The target, copper resistance protein C: MKNVLKLAFGTALFFSAWASAHVGLTSSSPEDGATLSESPTEITMNFSGDVRLAKIMLHSDDGKMHPLDFSMSMTPKAAYEIAVKNNLASGGYTVYWTAMGGDSHKISGDFSFEVK

The starting design, an 83-residue minibinder: QVELMREMIRQHKKDPRKFVKLPTRQIRELMKQAKQNEGQDPQLQQELEAQIARGTTQLRGMVPLFREILAEYQQMLARLLNQ

The predicted pose of the binder on its target:
């Protein structure tokens, strides 16, 4: 494997053969519907296959946005950990997200939690 | 909220250089190798062409998605400024 093997090692980061027909969010922390006794310090998301997370937004029920430490990465991943920059007051919150699967299908969703 | 939205837009604009420039370079390199391998190793040719097709498809999907998200953020900012 002459030039292809060399290229595959040098370019193994970009174009995966994993095309999942049914990639979706499988779990999160906070869990959808959770009631937490304290403000979370991070949001975690686990997908059924590798995706590129393109958007994540955190809204409180009063419509305000809350800062997250997120930037897009070239590396597709099945697991994401995103820091919550500020302490969240008691109340309800919704995470809105958008990701792209390996065959360029856009997937989106949301999950909610409450902070006591 | 205006300041947070401006920061999200600023951060979002930084990302496209990674998602457009680097994959475009990688696709070009694969195309060079596929041209050099023409008429030689058919198995290698098929693998190179598959990688080019997958990379092109992913780039074609990411660019419009990035633009859609930017437009959404700009609309949100515009609404905040008009309140």
């Amino acid at each position: 494997m002459k030039n292809v093997l060399k290229l595959a090692f040098g370019t193994a980061l970009f174009f995966s053969a994993w095309a999942s027909a049914h990639v979706g969010l499988t779990s999160s922390s906070p869990e959808d519907g959770a009631t937490l006794s304290e403000s979370p310090t991070e949001i975690t998301m686990n997908f059924s296959g590798d995706v590129r997370l393109a958007k994540i937004m955190l809204h409180s029920d009063d419509g305000k946005m809350h800062p997250l430490d997120f930037s897009m990465s070239m590396t597709p991943k099945a697991a994401y950990e995103i820091a919550v920059k500020n302490n969240l007051a008691s109340g309800g919150y919704t995470v809105y997200w958008t990701a792209m699967g390996g065959d360029s299908h856009k997937i989106s969703g949301d999950f909610s939690f409450e902070v006591k | 909220q205006v300041e947070l939205m401006r920061e999200m837009i600023r951060q979002h604009k930084k990302d496209p250089r990674k998602f457009v420039k680097l994959p475009t370079r990688q696709i070009r390199e694969l195309m060079k190798q596929a041209k050099q391998n023409e008429g030689q190793d058919p198995q290698l040719q098929q693998e190179l062409e598959a990688q080019i097709a997958r990379g092109t498809t992913q780039l074609r999907g990411m660019v419009p998605l990035f633009r859609e998200i930017l437009a959404e953020y700009q609309q949100m900012l515009a609404r905040l400024l008009n309140q």

The site spans the target's strands (R52, A54, K55, M57, T98, M100, S104, K106), loop residues from K64 to M74, and an N-terminal stretch that includes F14 and F15. Binder helix 1 mainly meets the loop and the N-terminal stretch, while helix 2 lies against the strands. All structures and binding changes described here are computed, and none is measured in the laboratory.

## Trial 1: P16S

Binder P16, in helix 1, has no stable contact with the target. P16S is predicted to favor binding relative to the starting design and is carried forward. Serine also makes no lasting contact, but binder D15, R54 and F66 now meet target S71, F15 and M72, respectively. The benefit is probably indirect, since removing proline frees the backbone and may let the helix settle differently.

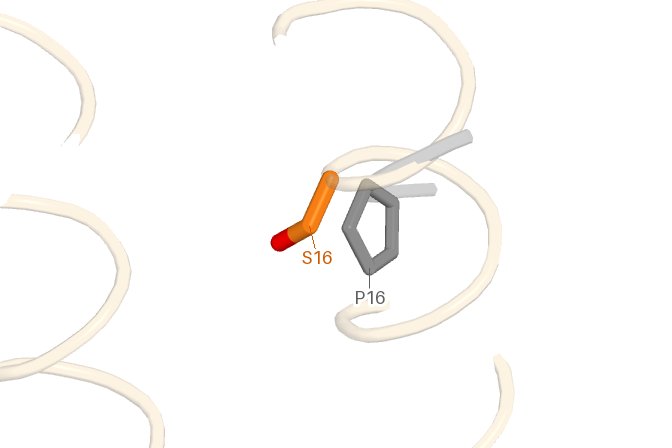
Binder edit P16S, with the old side chain gray and the new one orange; target residues, blue in close-ups, are too distant to appear here. Here and below, any dashes link polar atoms that lie close in one sampled model; some don't hold up in repeat predictions, and the text doesn't count them.

## Trial 2: I27T

Binder I27, in helix 1, rests against target F15. Should the binder carry I27T, its predicted affinity holds about steady, and the edit is not kept. The smaller, more polar threonine loses that contact, which suggests it contributes little.

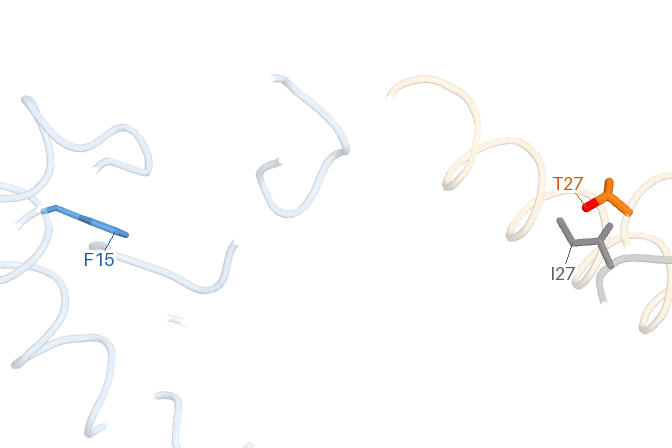
Binder edit I27T beside target F15.

## Trial 3: F19Y, L30H, Q51H

In helix 1, binder F19 lies against target M72, S73 and M74, and binder L30 against target T11 and F15. In helix 2, binder Q51 touches target A12. With F19Y, L30H and Q51H, the modelled binder performs like the best design so far, which stands. Tyrosine keeps the loop contacts and hydrogen-bonds to the target M72 backbone, but neither histidine holds a contact and the pose shifts. Gains and losses may cancel.

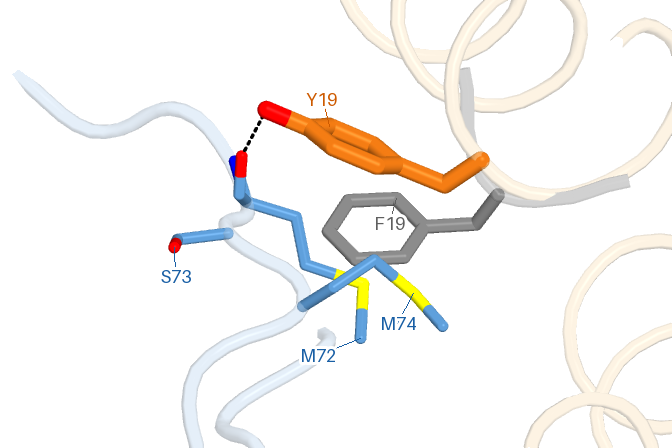
Binder edit F19Y with target M72, S73 and M74.

## Trial 4: Q58E

Binder Q58, in helix 2, makes a backbone hydrogen bond to target S104. If we introduce Q58E, predicted binding stays about level, so the edit is set aside. Glutamate forms a salt bridge with target R52, while binder R54 leaves target F15. The charge pair may only just repay the cost of shedding water.

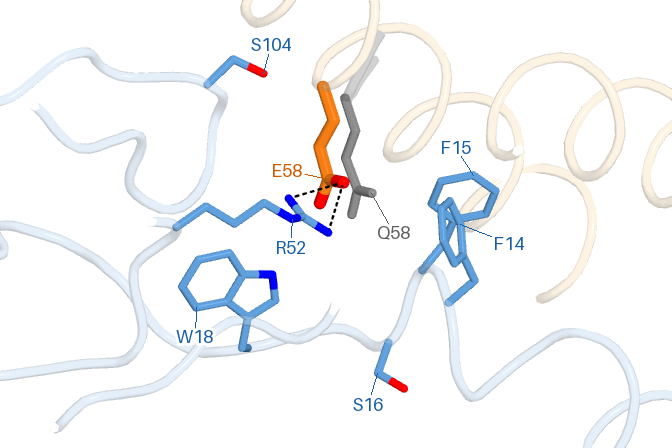
Binder edit Q58E with target F14, F15, S16, W18, R52 and S104.

## Trial 5: F19L, L22M, Q58E

Binder F19 contacts target M72, S73 and M74, binder L22, a turn along helix 1, has no regular partner, and binder Q58 bonds to target S104. The variant with F19L, L22M and Q58E gives a predicted affinity gain, and all three edits are carried forward.

Leucine touches target R52, M72 and M74, methionine and binder K18 both reach target M74, and glutamate pairs with target R52. Because Q58E alone is neutral, the gain plausibly involves the new packing around target M74, although no single edit can be credited.

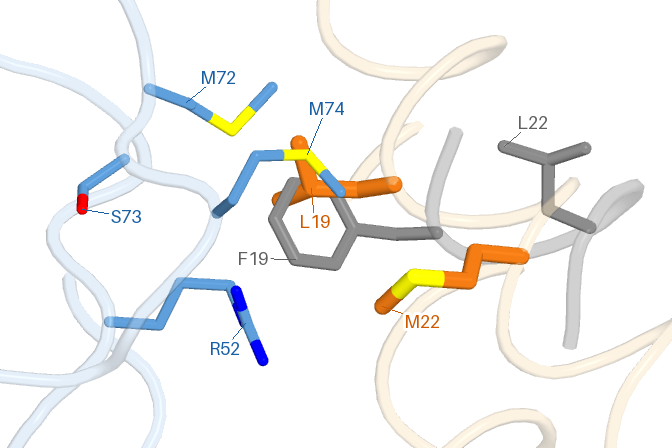
Binder edits F19L and L22M with target R52, M72, S73 and M74.

## Trial 6: D41N, L44E, G55K

Binder D41, in the connecting loop, and L44, in helix 2, make no persistent contact, while binder G55 grazes target F15. Together, D41N, L44E and G55K have a neutral influence on predicted binding and are not kept. None of the new side chains engages the target, which may explain why the charge changes matter so little.

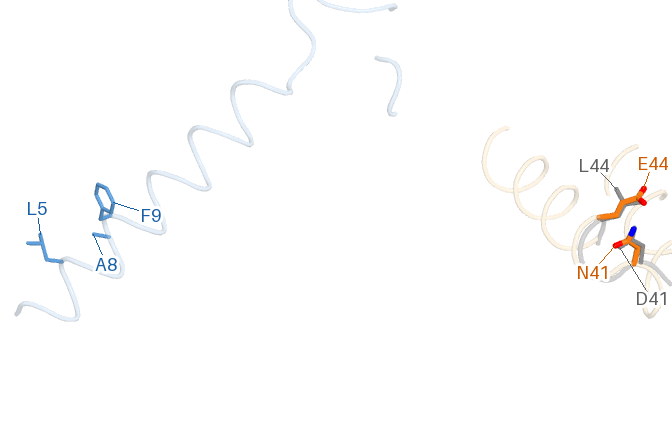
Binder edits L44E and D41N with target L5, A8 and F9.

## Trial 7: Q1F, L19A, L48R

Binder Q1 touches target K64 and hydrogen-bonds to the target M65 backbone. Binder L19 meets target R52, M72 and M74, and binder L48, in helix 2, has no stable partner. Should the binder carry Q1F, L19A and L48R, its expected affinity falls sharply, and the edits are dropped.

Phenylalanine touches target M65 without the hydrogen bond, alanine retains only target M74, and arginine finds no partner. Binder K18 and M22 also leave target M74. Thinner packing on this loop is a plausible cause, but the edits are not separated.

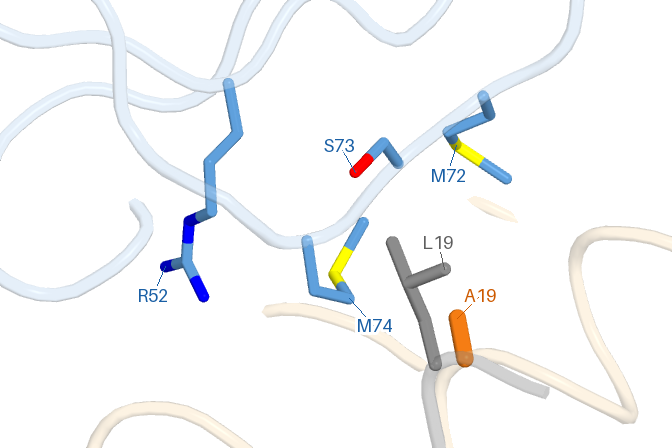
Binder edit L19A with target R52, M72, S73 and M74.

## Trial 8: E58Q, G61A, M76R

Along binder helix 2, E58 pairs with target R52, G61 skims target M100 and S104, and M76 lies on target M57 and M65. With E58Q, G61A and M76R, the binder is predicted to match the best design so far and does not replace it. Glutamine makes only glancing contacts, alanine meets target S104, and arginine keeps target M57. The salt bridge again appears dispensable.

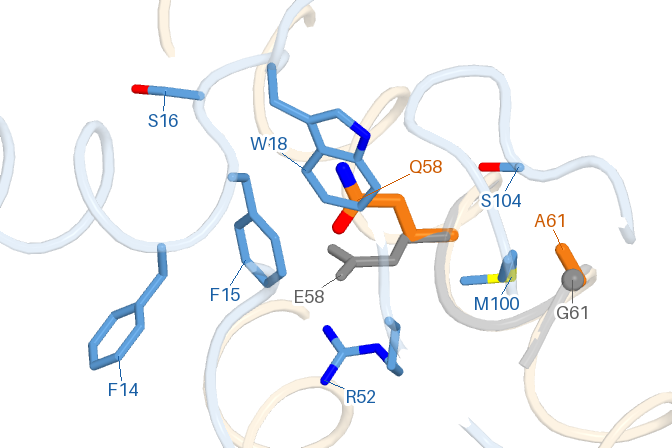
Binder edits E58Q and G61A with target residues including R52, M100 and S104.

## Trial 9: G61A

Binder G61 only brushes target M100 and S104. If we introduce G61A alone, we see steady binding in the prediction, and the edit is not adopted. The added methyl group rests on both residues, but binder P23 and Q26 lose contacts in the target's F14 and F15 patch, perhaps offsetting the local gain.

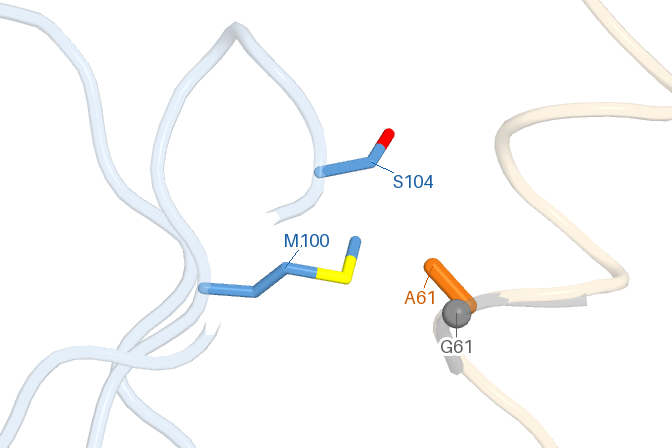
Binder edit G61A with target M100 and S104.

## Trial 10: L19H

Binder L19 sits among target R52, M72 and M74. Variant L19H gives a predicted affinity loss and is discarded. Histidine keeps both methionines but loses target R52, and the pose shifts, with binder P23 and Q26 leaving the target's phenylalanine patch. A small polar ring probably suits these methionine-rich surroundings less well than leucine does.

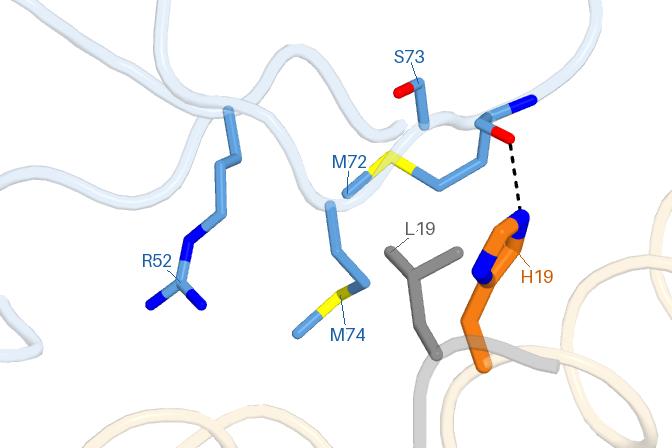
Binder edit L19H with target R52, M72, S73 and M74.

## Trial 11: I69K

Binder I69, in helix 2, presses against A54 and K55 on a target strand. I69K strongly disfavors predicted binding and is not kept. The binder can no longer be placed reliably, so its new contacts are unknown. Lysine probably removes close hydrophobic packing while bringing a positive charge next to target K55.

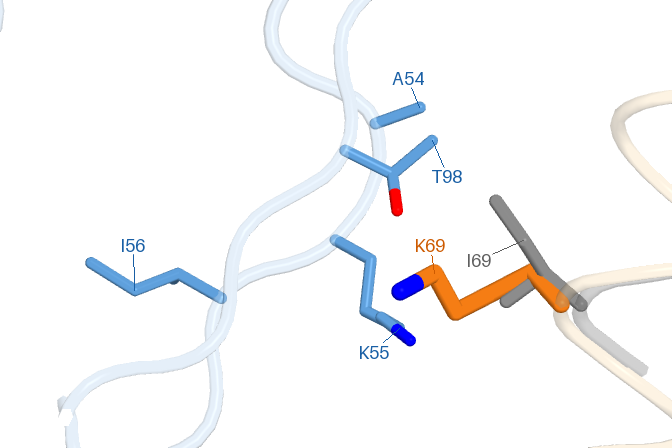
Binder edit I69K, laid onto the earlier design's pose, with target A54, K55, I56 and T98.

## Trial 12: P23A, G61A, P64A

Binder P23, in helix 1, contacts target F15. In binder helix 2, G61 grazes target M100 and S104, and P64 has no lasting contact. Should the binder carry P23A, G61A and P64A, its predicted affinity rises, and all three edits are carried forward.

Binder A23 meets target F14, as binder I27 and E58 now do, while binder Q26 and I27 leave target F15. Binder A61 touches target S104, and binder A64 remains unengaged. Since G61A alone is neutral, removing one or both prolines probably contributes, perhaps by making the helices more regular.

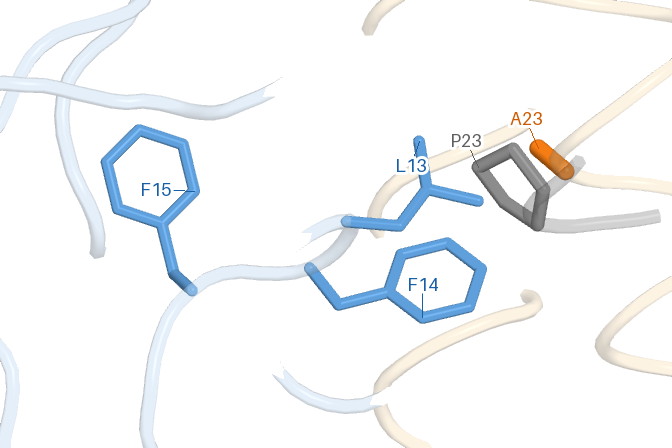
Binder edit P23A with target L13, F14 and F15.

## Trial 13: L19F, G55Y, T57L

Binder L19 now rests on target M72 and M74, while binder G55 and T57 lightly touch target F14 and S104, respectively. With L19F, G55Y and T57L, the modelled binder performs like the best design so far, so none is kept. Phenylalanine adds target L13 and R52, tyrosine lies against target F14, and leucine stays marginal. There seems to be room for this bulk, but little reward.

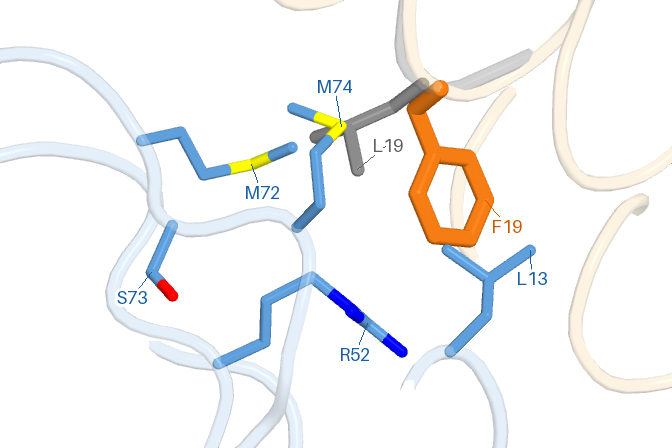
Binder edit L19F with target L13, R52, M72, S73 and M74.

## Trial 14: L65W

Binder L65, in helix 2, leans on target K106. If we introduce L65W, we see much looser predicted binding, and leucine stays. Tryptophan spreads over target T98, A99, M100 and K106, yet binder I27 and R54 lose target F14 and A17, and binder E58 loses its hydrogen bond to the target F15 backbone. The large ring may wedge the binder out of its broader fit.

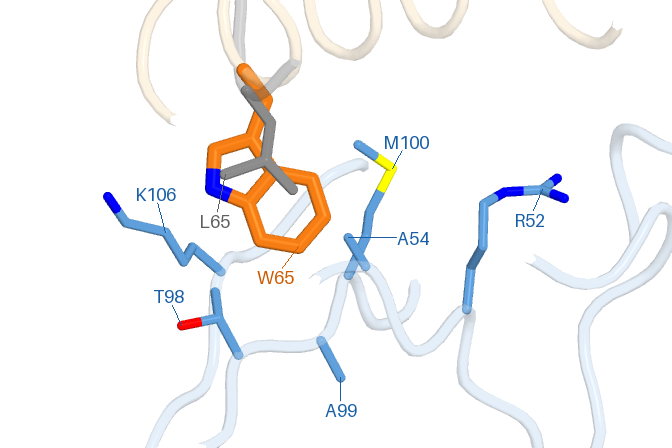
Binder edit L65W with target R52, A54, T98, A99, M100 and K106.

## Trial 15: Q1L, L4W, I69W

Binder Q1 contacts target K64 and M65, binder L4 in helix 1 covers target M65, H66 and P67, and binder I69 meets target A54 and K55. The variant with Q1L, L4W and I69W shows a large predicted affinity loss and is dropped. No dependable pose emerges. Either tryptophan could crowd the interface, and leucine cannot make glutamine's side-chain hydrogen bonds, but the cause is unresolved.

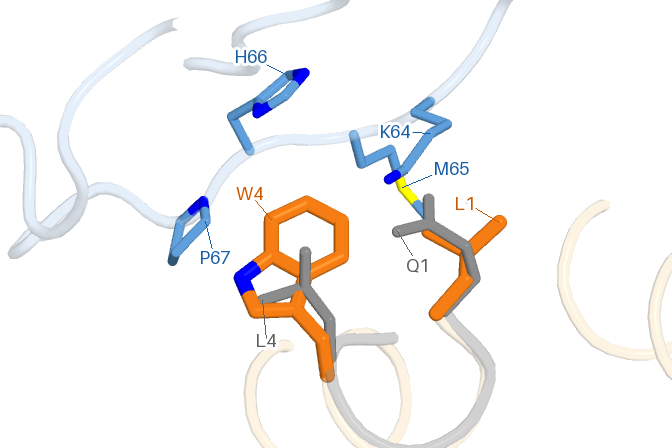
Binder edits L4W and Q1L, laid onto the earlier design's pose, with target K64, M65, H66 and P67.

## Trial 16: Q11K

Binder Q11, in helix 1, just reaches target F70 and S71. Q11K has a neutral influence on computed binding and is not adopted. Lysine hydrogen-bonds to target S71 and the target F70 backbone, while binder D15 loses target S71, so one interaction may simply replace another.

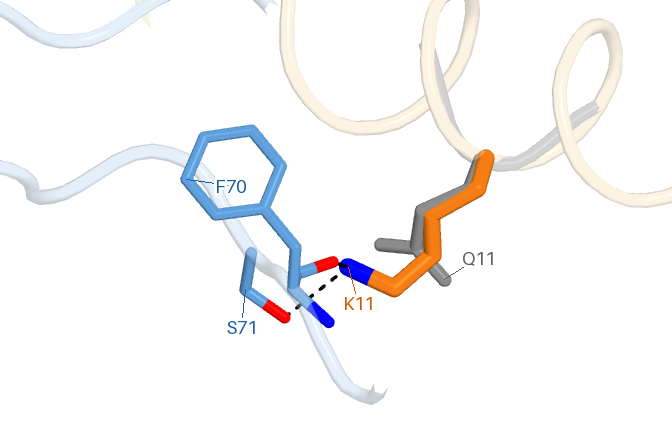
Binder edit Q11K with target F70 and S71.

## Trial 17: D15P, R54L, E58L

Binder D15, in helix 1, touches target S71 and M72 and hydrogen-bonds to the latter's backbone. Binder R54 meets target A17, and binder E58 engages target F14, F15, R52 and M100. Should the binder carry D15P, R54L and E58L, its predicted affinity falls, and the edits are discarded.

Proline keeps only the packing on target M72, binder L54 has no stable contact, and binder L58 touches target F15 and S104 without glutamate's polar bonds. Both the lost bonds and a proline within the helix could contribute.

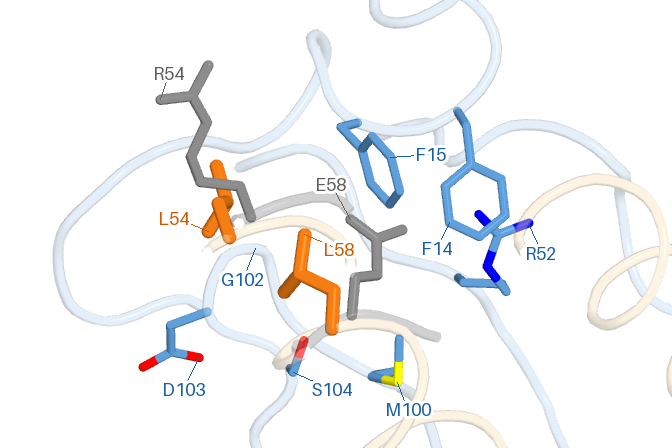
Binder edits E58L and R54L with target residues including F14, F15, R52, M100 and S104.

## Trial 18: E58V, M62E, I69R

In helix 2, binder E58 links target R52 and M100 with the phenylalanine patch, binder M62 lies on target R52 and M100, and binder I69 on target A54 and K55. With E58V, M62E and I69R, the modelled binder falls far short of the best design so far, which stands. Its pose is too uncertain to assign contacts. A positive charge beside target K55 recalls I69K, though the other edits may share responsibility.

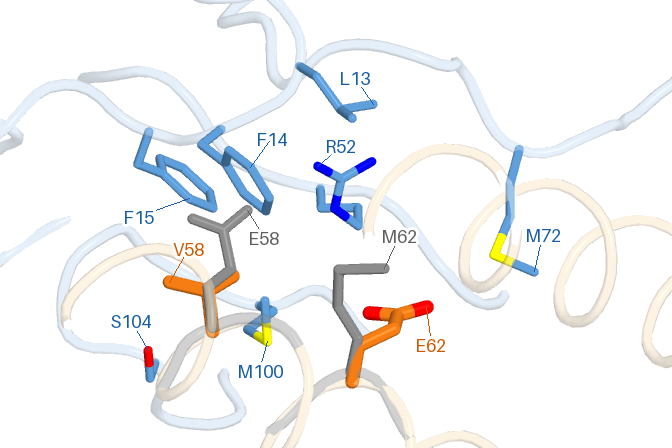
Binder edits E58V and M62E, laid onto the earlier design's pose, with target residues including F14, F15, R52 and M100.

## Trial 19: A23M

Binder A23 rests against target F14. If we introduce A23M, predicted binding is about unchanged, and alanine stays. Methionine only grazes target F15, and binder I27 and E58 lose target F14. New contacts from binder L19 to target R52 and from binder Q33 to target L7 may compensate.

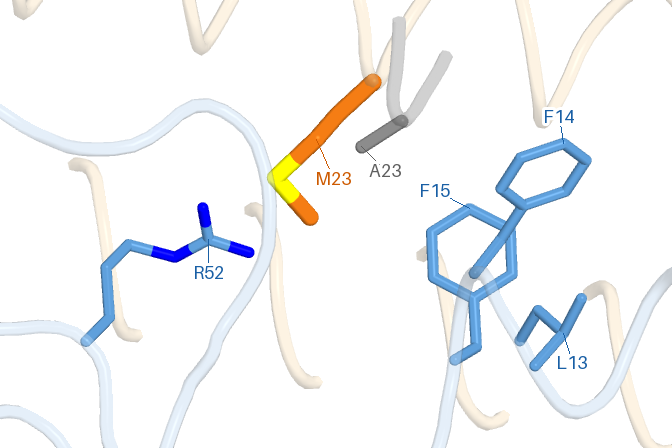
Binder edit A23M with target L13, F14, F15 and R52.

## The resulting design

The best design overall comes from trial 12 and carries P16S, F19L, L22M, P23A, Q58E, G61A and P64A. It is predicted to bind far better than the starting design, and its interface is modelled with confidence.

Its sequence: QVELMREMIRQHKKDSRKLVKMATRQIRELMKQAKQNEGQDPQLQQELEAQIARGTTELRAMVALFREILAEYQQMLARLLNQ

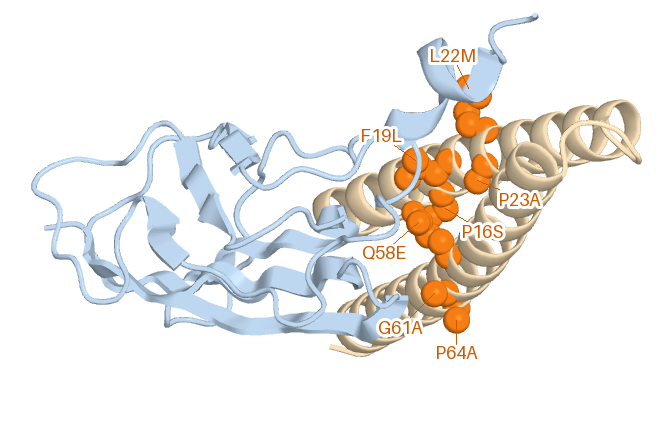
The final complex, with the target pale blue, the binder pale orange and the side chains that differ from the start as orange spheres.

Against the target's strands, the predictions favor medium-sized hydrophobic side chains: binder I69 on target A54 and K55, and binder L65 on target K106. Nearby, binder E68 and E72 form salt bridges with target K106 and K55, though neither is tested by an edit. Against target M72 and M74, they favor a substantial nonpolar residue at binder position 19, with leucine accompanied by M22 in the best design and phenylalanine or tyrosine tolerated in combinations.

Binder Q1, L4, D15 and M62 also line the interface and are prudent to retain, although they change only in groups. Binder position 58 accepts glutamate or glutamine, whereas nonpolar replacements appear only in variants with weaker predicted binding. The predictions also favor removing helical prolines, most directly at binder position 16.

They disfavor lysine at binder position 69, tryptophan at 65 and histidine at 19 and, less certainly, arginine or tryptophan at 69 and alanine at 19. An added hydrogen bond or salt bridge alone brings no clear predicted gain, so the predictions favor well-fitted hydrophobic side chains on regular helices over simply adding contacts.